# Shaping an antibody Fv against an archaeal YEATS domain protein

Our starting design is an antibody Fv whose heavy-chain loops rest on the strands and loops of an archaeal YEATS domain-containing protein.

Target sequence: MEEFKFNNYSRFVRKRGDYYWFVWKVFMDEPAEKTEKVESVEYRLHETFPNPIRTVEDRDSRFALKAMGWGEFLIFITVFLKDGTEVHTEYDLDLDKPWPDDDLMKDTDF

Starting design: VH: EVQLQQSGPDLVKPGASVKISCKTSGYSFSVRIMHWVKQSHGKSLEWIGGIFPLVEDTSYNQKFKDKATMTVDKSSSTGYMELRSLTSEDSAVYYCTRGSGSSISKGSFDYWGQGTLVTVSS VL: DIQMTQTTSSLSASLGDRVTITCSASQGISNYLNWYQQKPDGTVKLLIYYASNLQSGVPSRFSGSGSGTDYSLTISNLEPEDIATYYCQQGYSTPLTFGGGTKLEIK

Modelled complex:
């Protein structure tokens, strides 16, 4: 069975009330050869998000999902391949994972 | 494995201070709230407060704000709680515990230290 | 401040029994209610979070239920290692508060 790696970056934004808010991006961390096989990625977020099931079809972004939140949680992922198969995996969101310095200006404007 | 390892028991005199350490491993220390909880002998648990290590921001139960001071050392993934002006009413077991997320409320205490006994004697 | 009440301070049961421990809040807490087990040696562990979610690694004989102000923890088949004190805790608003505890003993 083919497996797909995922990764995330995050940035602390501000405290509001009891919450420490972050912006983050989760994406398929694979080379183009492998992402070409993928039609879309479905991310199932924590139930507290509005519209917690989100589908991304943008291959150029490496199927990236950007969001804002205050907690780490397990993201359930379904990868839909062009051949019609589905691959299920999970990703632990990591809020202690800042953008690389060389990408800072590209991804810091949430 | 998430672990919270507390410093050993302390026997202290009234009026003194004590500083309890809580060394953590197995998770991203900076982005989880560390909470402190008091348990007097034969009594329930009381929330003292929480600290968010990334920005070192604290939230105290009003009952404890003049008694306890929470700090962190991010480089060693260690939290501290200092209790000052000790009296016999401060004799208790003190726990550090990890918040399940990046908020003071609306979560749980998902991993606990083993507890630190503080005994204040005359 | 939200008061958490566990009216039963001590409970005796036999091995294999179904045991229910209750907890009430002085106001609605919207299922922000957690359950903890404290063993006689002082070890504390999260059992249930958000009223009914089983924490990873906790045996499935533990379950939580309730809403509004009234919540309960159920142990469906009491085992010797379940000898402990059980605390509820509201996470709805600060200060975070605990119930008084229910000590579970084997007959």
């Amino acid at each position: 069975m083919e497996e797909f790696k995922f990764n995330n970056y995050s940035r602390f934004v501000r405290k509001r009330g009891d919450y420490y808010w972050f912006v983050w991006k989760v994406f398929m961390d694979e080379p183009a050869e492998k992402t070409e096989k993928v039609e879309s990625v479905e991310y199932r977020l924590h139930e507290t998000f509005p519209n917690p099931i989100r589908t991304v079809e943008d291959r150029d972004s490496r199927f990236a999902l950007k969001a804002m939140g205050w907690g780490e949680f397990l993201i359930f992922i379904t990868v839909f391949l062009k051949d019609g198969t589905e691959v299920h995996t999970e990703y632990d969101l990591d809020l202690d994972k800042p953008w690389p310095d060389d990408d800072l200006m590209k991804d810091t404007d949430f | 494995e998430v672990q919270l390892q507390q410093s050993g028991p302390d026997l202290v005199k009234p009026g003194a201070s004590v500083k309890i350490s809580c060394k953590t491993s197995g998770y991203s220390f900076s982005v989880r709230i560390m909470h402190w909880v008091k348990q007097s002998h034969g009594k329930s648990l009381e929330w003292i407060g929480g600290i968010f290590p990334l920005v070192e921001d604290t939230s105290y139960n009003q009952k404890f704000k003049d008694k306890a001071t929470m700090t962190v050392d991010k480089s060693s993934s260690t939290g501290y709680m200092e209790l000052r002006s000790l009296t016999s009413e401060d004799s208790a077991v003190y726990y550090c515990t990890r918040g399940s997320g990046s908020s003071i409320s609306k979560g749980s205490f998902d991993y606990w230290g083993q507890g630190t006994l503080v005994t204040v004697s005359s | 401040d939200i008061q958490m009440t566990q009216t039963t301070s001590s409970l005796s049961a036999s091995l294999g029994d179904r045991v229910t421990i209750t907890c009430s809040a002085s106001q609605g807490i919207s299922n922000y209610l957690n359950w903890y087990q404290q063993k006689p040696d002082g070890t504390v562990k999260l059992l249930i979070y958000y009223a009914s979610n089983l924490q990873s690694g906790v045996p499935s004989r533990f379950s939580g239920s309730g809403s509004g102000t009234d919540y309960s923890l159920t142990i469906s088949n009491l085992e010797p290692e379940d000898i402990a004190t059980y605390y509820c805790q509201q996470g709805y608003s600060t200060p975070l508060t605990f119930g008084g505890g229910t000590k579970l003993e084997i007959k």

Nothing here has been made or assayed; all structures and binding effects are predictions. Numbering runs sequentially along each chain, not by an antibody scheme. Binder residues are marked VH or VL, and unmarked residues are the target's.

CDR-H1 sits by Phe22, Glu72, Leu95 and Asp96. CDR-H2 covers the strand residues Phe12, Lys15, Tyr20 and Phe22, while CDR-H3 runs along Asp18, Tyr19, Tyr20 and Trp70.

## The heavy-chain loops and the aromatic face

VH Val31 packs against Phe22, Leu95 and Asp96, VH Ser100 grazes Glu72, and VH Ser103 lies on Tyr19 and Trp70. Does VH V31Y/S100H/S103K bring stronger binding than the starting design?

Result: No, predicted binding weakens greatly. No reliable pose emerges. Three larger side chains may crowd the interface, but we cannot single one out.

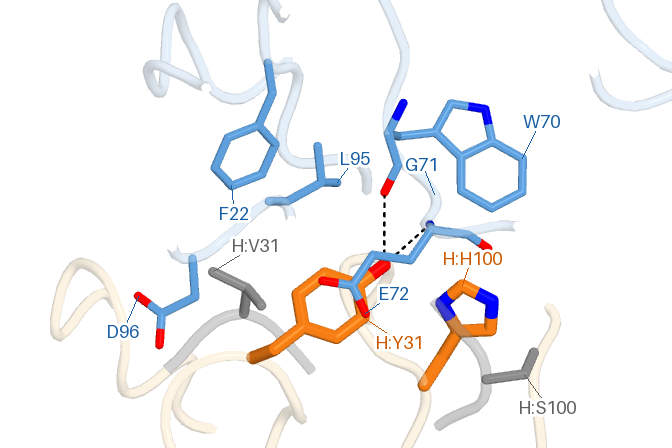
VH V31Y and S100H near Phe22, Trp70 and Glu72, with old side chains gray, new ones orange and target residues blue. The close-ups each come from a single predicted structure, whose polar contacts are dashed; the text counts only contacts that most of the models share.

VH Phe52 touches Phe12, Tyr20 and Phe22. Can you tell whether VH F52W loses or gains affinity?

Result: It loses a great deal of predicted affinity. The model cannot place the binder with confidence. Tryptophan is still aromatic, so its extra bulk is the likely trouble.

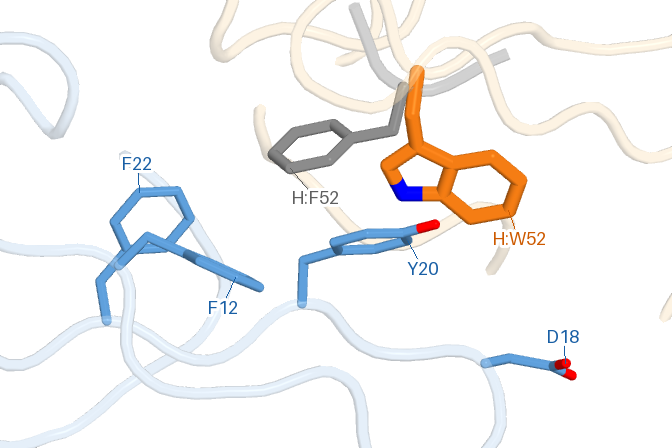
VH F52W beside Phe12, Tyr20 and Phe22.

## CDR-H3 at Asp18, and the surrounding loops

VH Ile104 packs on Asp18, and their backbones share a hydrogen bond. Would VH I104R be a step backward?

Result: Yes, predicted binding worsens. The pose shifts, the arginine pairs with Glu47 instead, and VH Ser102 loses its hydrogen bonds to Tyr20 and Trp70. One salt bridge apparently cannot repay the lost backbone pairing.

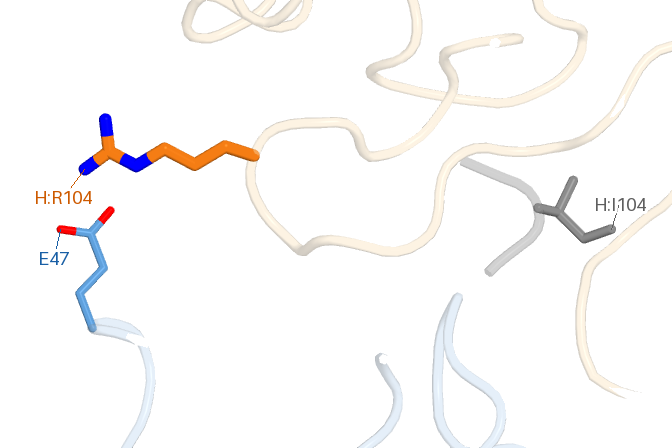
VH I104R and Glu47, with the old binder laid onto the new pose.

Quickly, then: does VH I104T, at that same contact with Asp18, improve binding?

Result: No, computed binding stays about the same. Threonine keeps both the backbone bond and the packing, suggesting that a large greasy side chain is not essential here.

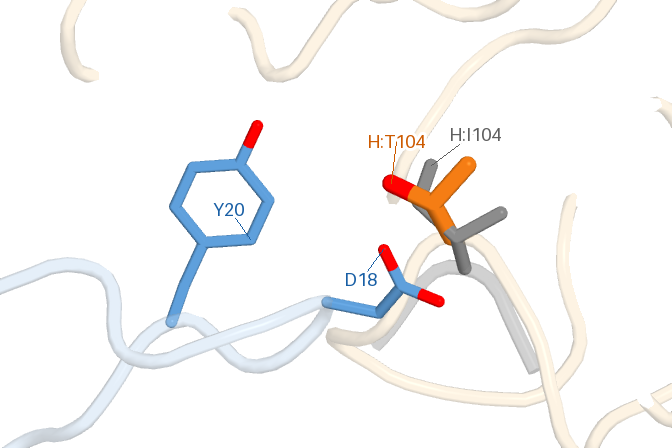
VH I104T beside Asp18 and Tyr20.

VH Leu54 rests on Phe12 and Phe22, VH Ser102 hydrogen-bonds to the backbones of Tyr20 and Trp70, and VL Thr94 brushes Asp18. Could VH L54V/S102H with VL T94I weaken the interaction?

Result: Yes, it is predicted to. The pose is uncertain. Histidine may crowd the paired backbones, or valine may fall short of the rings.

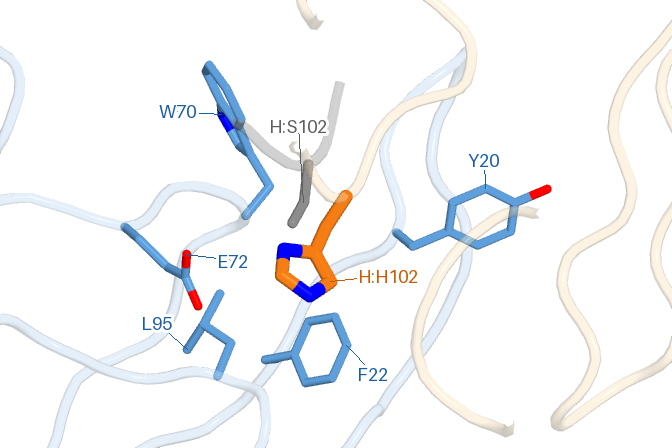
VH S102H near Tyr20, Phe22 and Trp70.

VH Gly101 skims Trp70, while VH Ile104 and VH Ser105 both pack against and hydrogen-bond to Asp18. If VH G101L/I104K/S105H were adopted, would it be worth keeping?

Result: No, predicted binding declines. With no dependable pose, we can only suspect the loss of glycine's flexibility or a disturbed hold on Asp18.

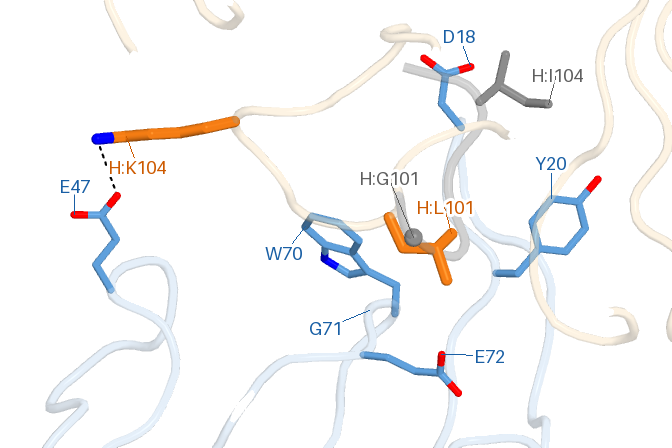
VH G101L and I104K near Asp18, Tyr20 and Trp70.

Return to VH Ile104, backbone to backbone with Asp18. Does VH I104P strengthen binding?

Result: No, modelled binding weakens. Proline leaves Asp18 and only grazes Thr48, and VH Ser105 loses its hydrogen bond to Asp18 too. Proline has no backbone NH and restricts the loop's shape, which probably explains both losses.

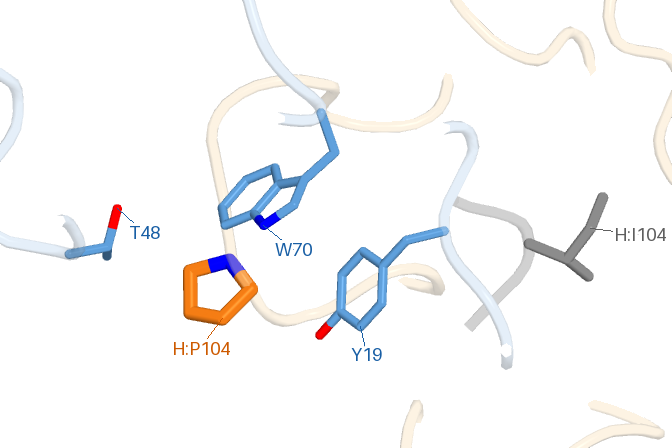
VH I104P with Tyr19, Thr48 and Trp70, the old binder laid onto the new pose.

## CDR-H2 on the strands

VH Phe52 and VH Leu54 share Phe12 and Phe22, and the former also touches Tyr20. VH Asp57 forms a salt bridge with Lys15, and packs against and hydrogen-bonds to Tyr20. Would you say VH F52L/L54F/D57E loses or gains affinity?

Result: It loses heavily in the prediction. No trustworthy pose remains. The charge is conserved, so altered shape or reach is the likelier cause.

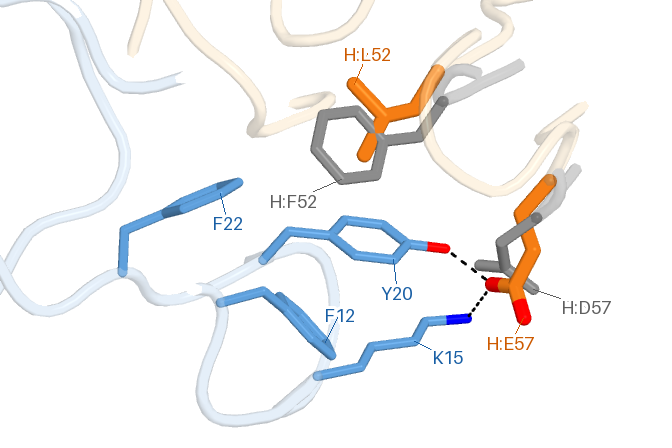
VH D57E and F52L near Phe12, Lys15, Tyr20 and Phe22.

VH Val55 touches Phe12, VH Asp57 holds Lys15 and Tyr20, and VL Thr94 just reaches Asp18. Would VH V55Y/D57I with VL T94N set us back?

Result: Yes, predicted binding worsens sharply. The binder finds no convincing placement. Isoleucine cannot form the salt bridge, though the other swaps may share the blame.

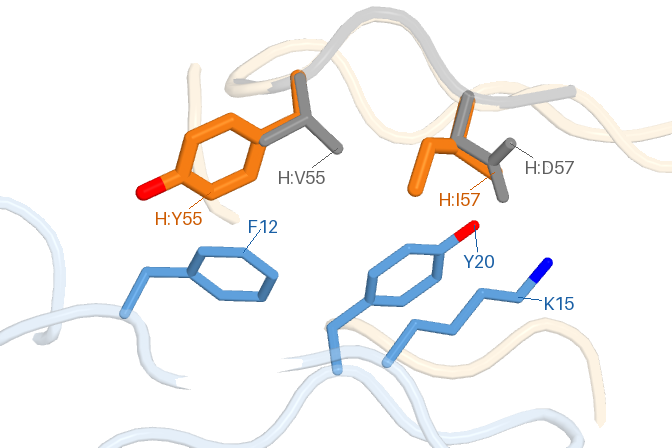
VH D57I and V55Y near Phe12, Lys15 and Tyr20, with the variant laid onto the earlier design's pose.

## CDR-H3 against Tyr19 and Trp70

VH Ser30 lightly touches Asp96, VH Ser103 lies on Tyr19 and Trp70, and VH Ser105 hydrogen-bonds to Asp18. Does VH S30A/S103R/S105Y make a better binder?

Result: No, it is predicted to bind far worse. The pose is unresolved. Arginine and tyrosine may overfill the room two serines occupy, though neither swap is isolated.

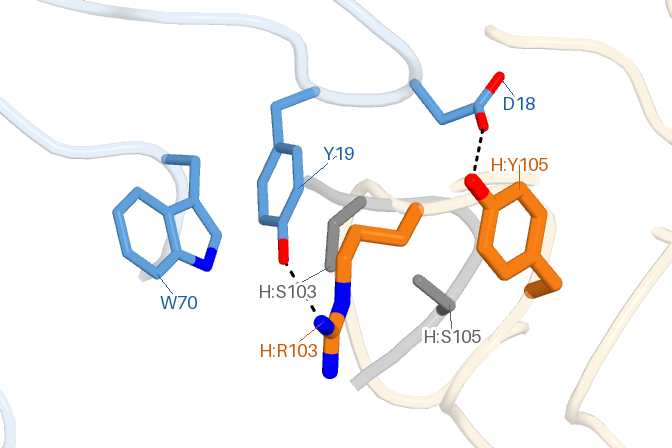
VH S103R and S105Y near Asp18, Tyr19 and Trp70.

VH Ser102 pairs its backbone with Tyr20 and Trp70, and its hydroxyl also bonds to the Trp70 backbone. Could VH S102A weaken the interaction?

Result: Unlikely; the prediction is stronger binding, and this becomes the best design so far. The hydroxyl's bond goes, but both backbone bonds stay and alanine packs on Trp70. A tiny nonpolar group seems to suit this aromatic setting.

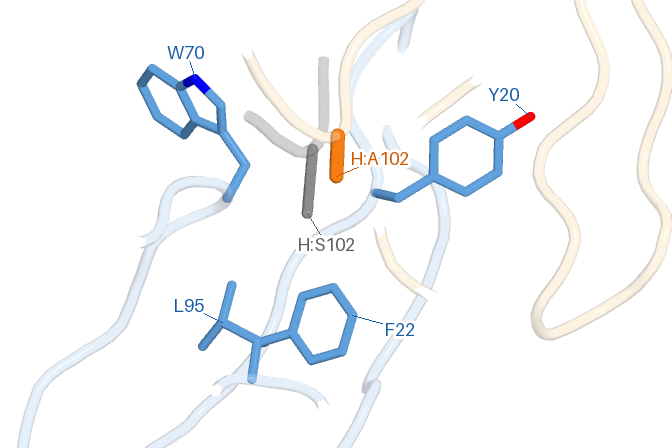
VH S102A among Tyr20, Phe22, Trp70 and Leu95.

In this new background, VH Ser103 hydrogen-bonds to the Asp18 backbone and packs on Tyr19 and Trp70. Would VH S103T be worth keeping?

Result: Yes, predicted binding improves, and the swap joins VH S102A in the best design so far. The contacts are unchanged and do not explain the gain. Perhaps the added methyl fits more snugly or steadies the loop.

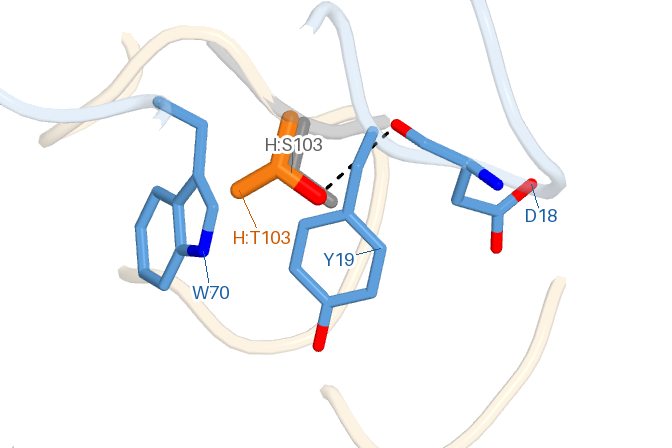
VH S103T beside Asp18, Tyr19 and Trp70.

## Around Phe22 and Asp96

VH Phe52 still touches Phe12, Tyr20 and Phe22. Does VH F52L alone bring stronger binding than the best design so far?

Result: No, predicted binding roughly matches it, and phenylalanine stays. Leucine touches only Tyr20, while VH Ser28 loses its packing on Asp96 and VH Ala102 its packing on Trp70. VH Val55 now reaches Tyr20, which may compensate. This position appears to tolerate shrinking better than growing.

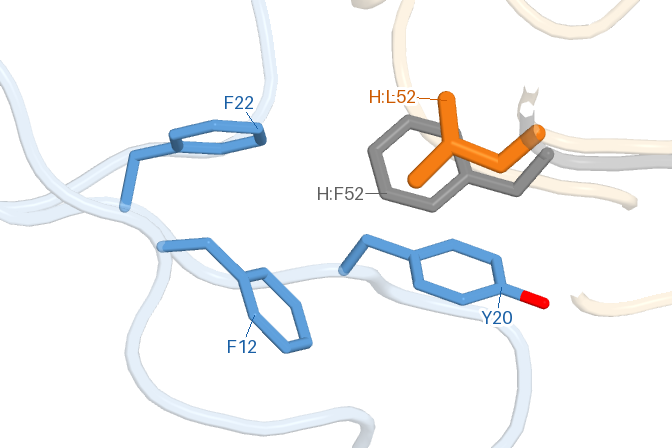
VH F52L beside Phe12, Tyr20 and Phe22.

VH Ser30 makes only glancing contact with Asp96. Can you say whether VH S30N loses or gains affinity?

Result: Neither, by the prediction, so serine stays. Asparagine packs against and hydrogen-bonds to Asp96, but VH Ser28 loses its packing there. The trade seems to cancel out.

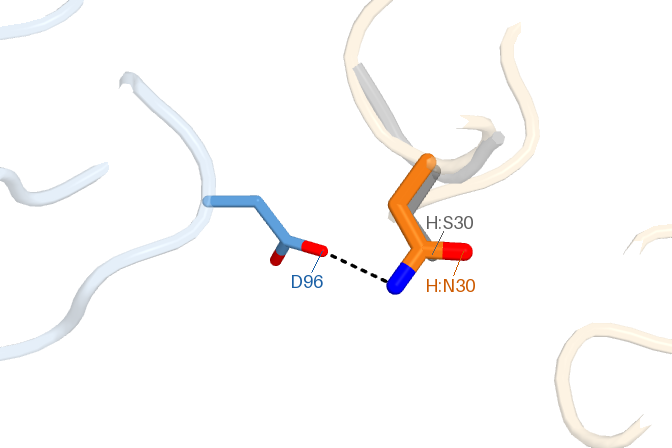
VH S30N beside Asp96.

VH Ala102 pairs with the Tyr20 and Trp70 backbones and packs on Trp70. Would VH A102T be a step backward?

Result: Yes, computed binding worsens. Threonine bonds to the Trp70 backbone, but both backbone-to-backbone bonds vanish. VH Val31 leaves Phe22, VH Arg32 loses its salt bridge to Glu72, and VH Phe52 leaves Phe12. New contacts from VH Ser30 to Asp96, VH Val55 to Tyr20 and VH Ser59 to Lys15 do not make up for this. The branched side chain probably pries the backbones apart.

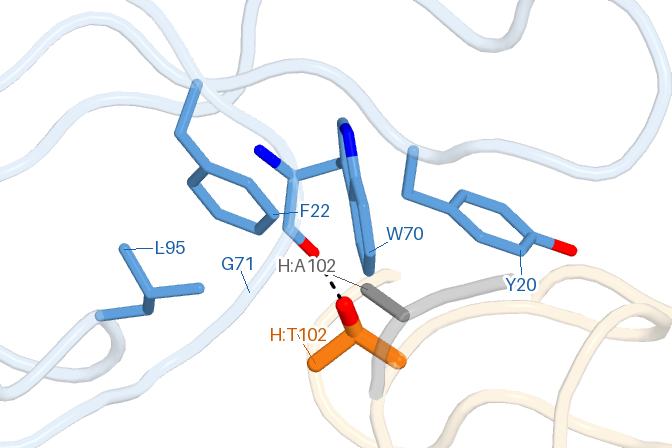
VH A102T among Tyr20, Phe22, Trp70 and Gly71.

And does VH A102V, at that same site against Tyr20 and Trp70, improve binding?

Result: No, it is predicted to bind far worse. Valine packs on Trp70 but makes none of the hydrogen bonds. VH Ser59 gains a bond to Lys15, while VH Ser28, VH Val31 and VH Phe52 lose Asp96, Phe22 and Phe12 respectively. Valine likely brings threonine's crowding without its compensating hydroxyl.

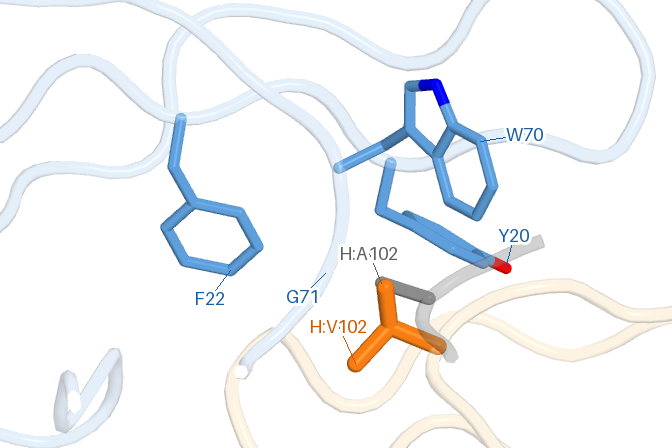
VH A102V among Tyr20, Phe22, Trp70 and Gly71.

## The rim of the site

VH Arg32 forms a salt bridge with Glu72. Could VH R32K weaken the interaction?

Result: Yes, the model expects so. Lysine scarcely reaches Glu72, and VH Ser28 slips off Asp96. Charge alone seems insufficient without arginine's length and broad guanidinium group.

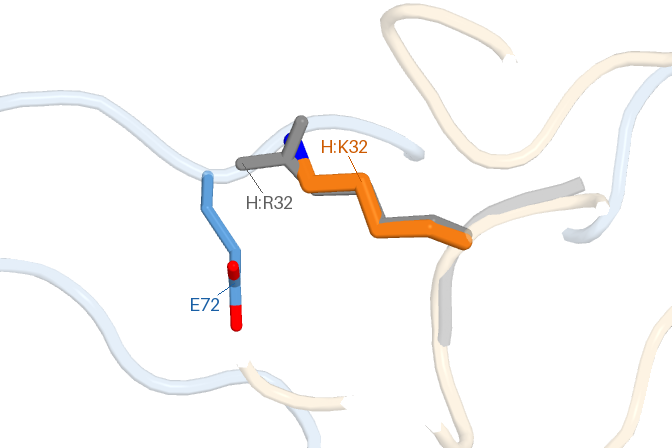
VH R32K beside Glu72.

VH Ser28 packs on Asp96, VH Val55 on Phe12, and VH Ile104 on Asp18, with its backbone bond. If VH S28G/V55I/I104L were adopted, would it be worth keeping?

Result: Yes, predicted binding improves, and all three swaps are kept. Glycine only brushes Asp96, isoleucine reaches Tyr20 as well as Phe12, and leucine preserves both Asp18 contacts. The extra aromatic packing may help, but no swap can take the credit alone.

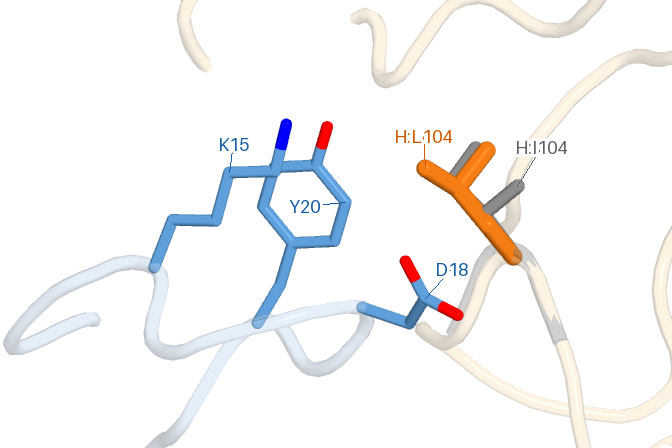
VH I104L near Lys15, Asp18 and Tyr20.

## What this target wants

The best design overall carries VH S28G/V55I/S102A/S103T/I104L. It is predicted to bind far better than the start, with a confidently modelled interface.

Final design: VH: EVQLQQSGPDLVKPGASVKISCKTSGYGFSVRIMHWVKQSHGKSLEWIGGIFPLIEDTSYNQKFKDKATMTVDKSSSTGYMELRSLTSEDSAVYYCTRGSGATLSKGSFDYWGQGTLVTVSS VL: DIQMTQTTSSLSASLGDRVTITCSASQGISNYLNWYQQKPDGTVKLLIYYASNLQSGVPSRFSGSGSGTDYSLTISNLEPEDIATYYCQQGYSTPLTFGGGTKLEIK

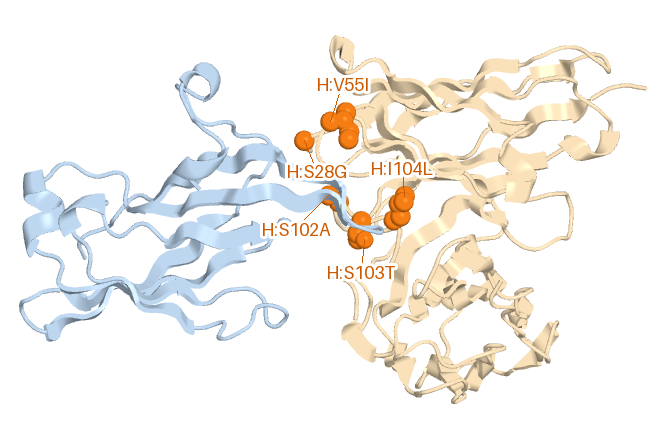
The final complex, with the target pale blue, the binder pale orange and side chains that differ from the start as orange spheres.

The predictions favor a CDR-H3 that lies backbone to backbone with Asp18, Tyr20 and Trp70. That means alanine at VH 102, threonine at VH 103 against Tyr19 and Trp70, and an uncharged residue with a backbone NH at VH 104. VH Ser105 adds a hydrogen bond to Asp18, and VH Lys106 packs on Tyr19.

On the aromatic face, the favored design uses moderate hydrophobic side chains at VH 31, 33, 52, 54 and 55. At the edges, it keeps VH Arg32 for Glu72 and VH Asp57 for Lys15 and Tyr20, though that aspartate is never swapped alone.

The predictions argue against branching at VH 102, proline or arginine at VH 104, tryptophan at VH 52, lysine at VH 32, and enlarging several CDR-H3 residues at once. They favor small refinements that leave the backbone pairing intact.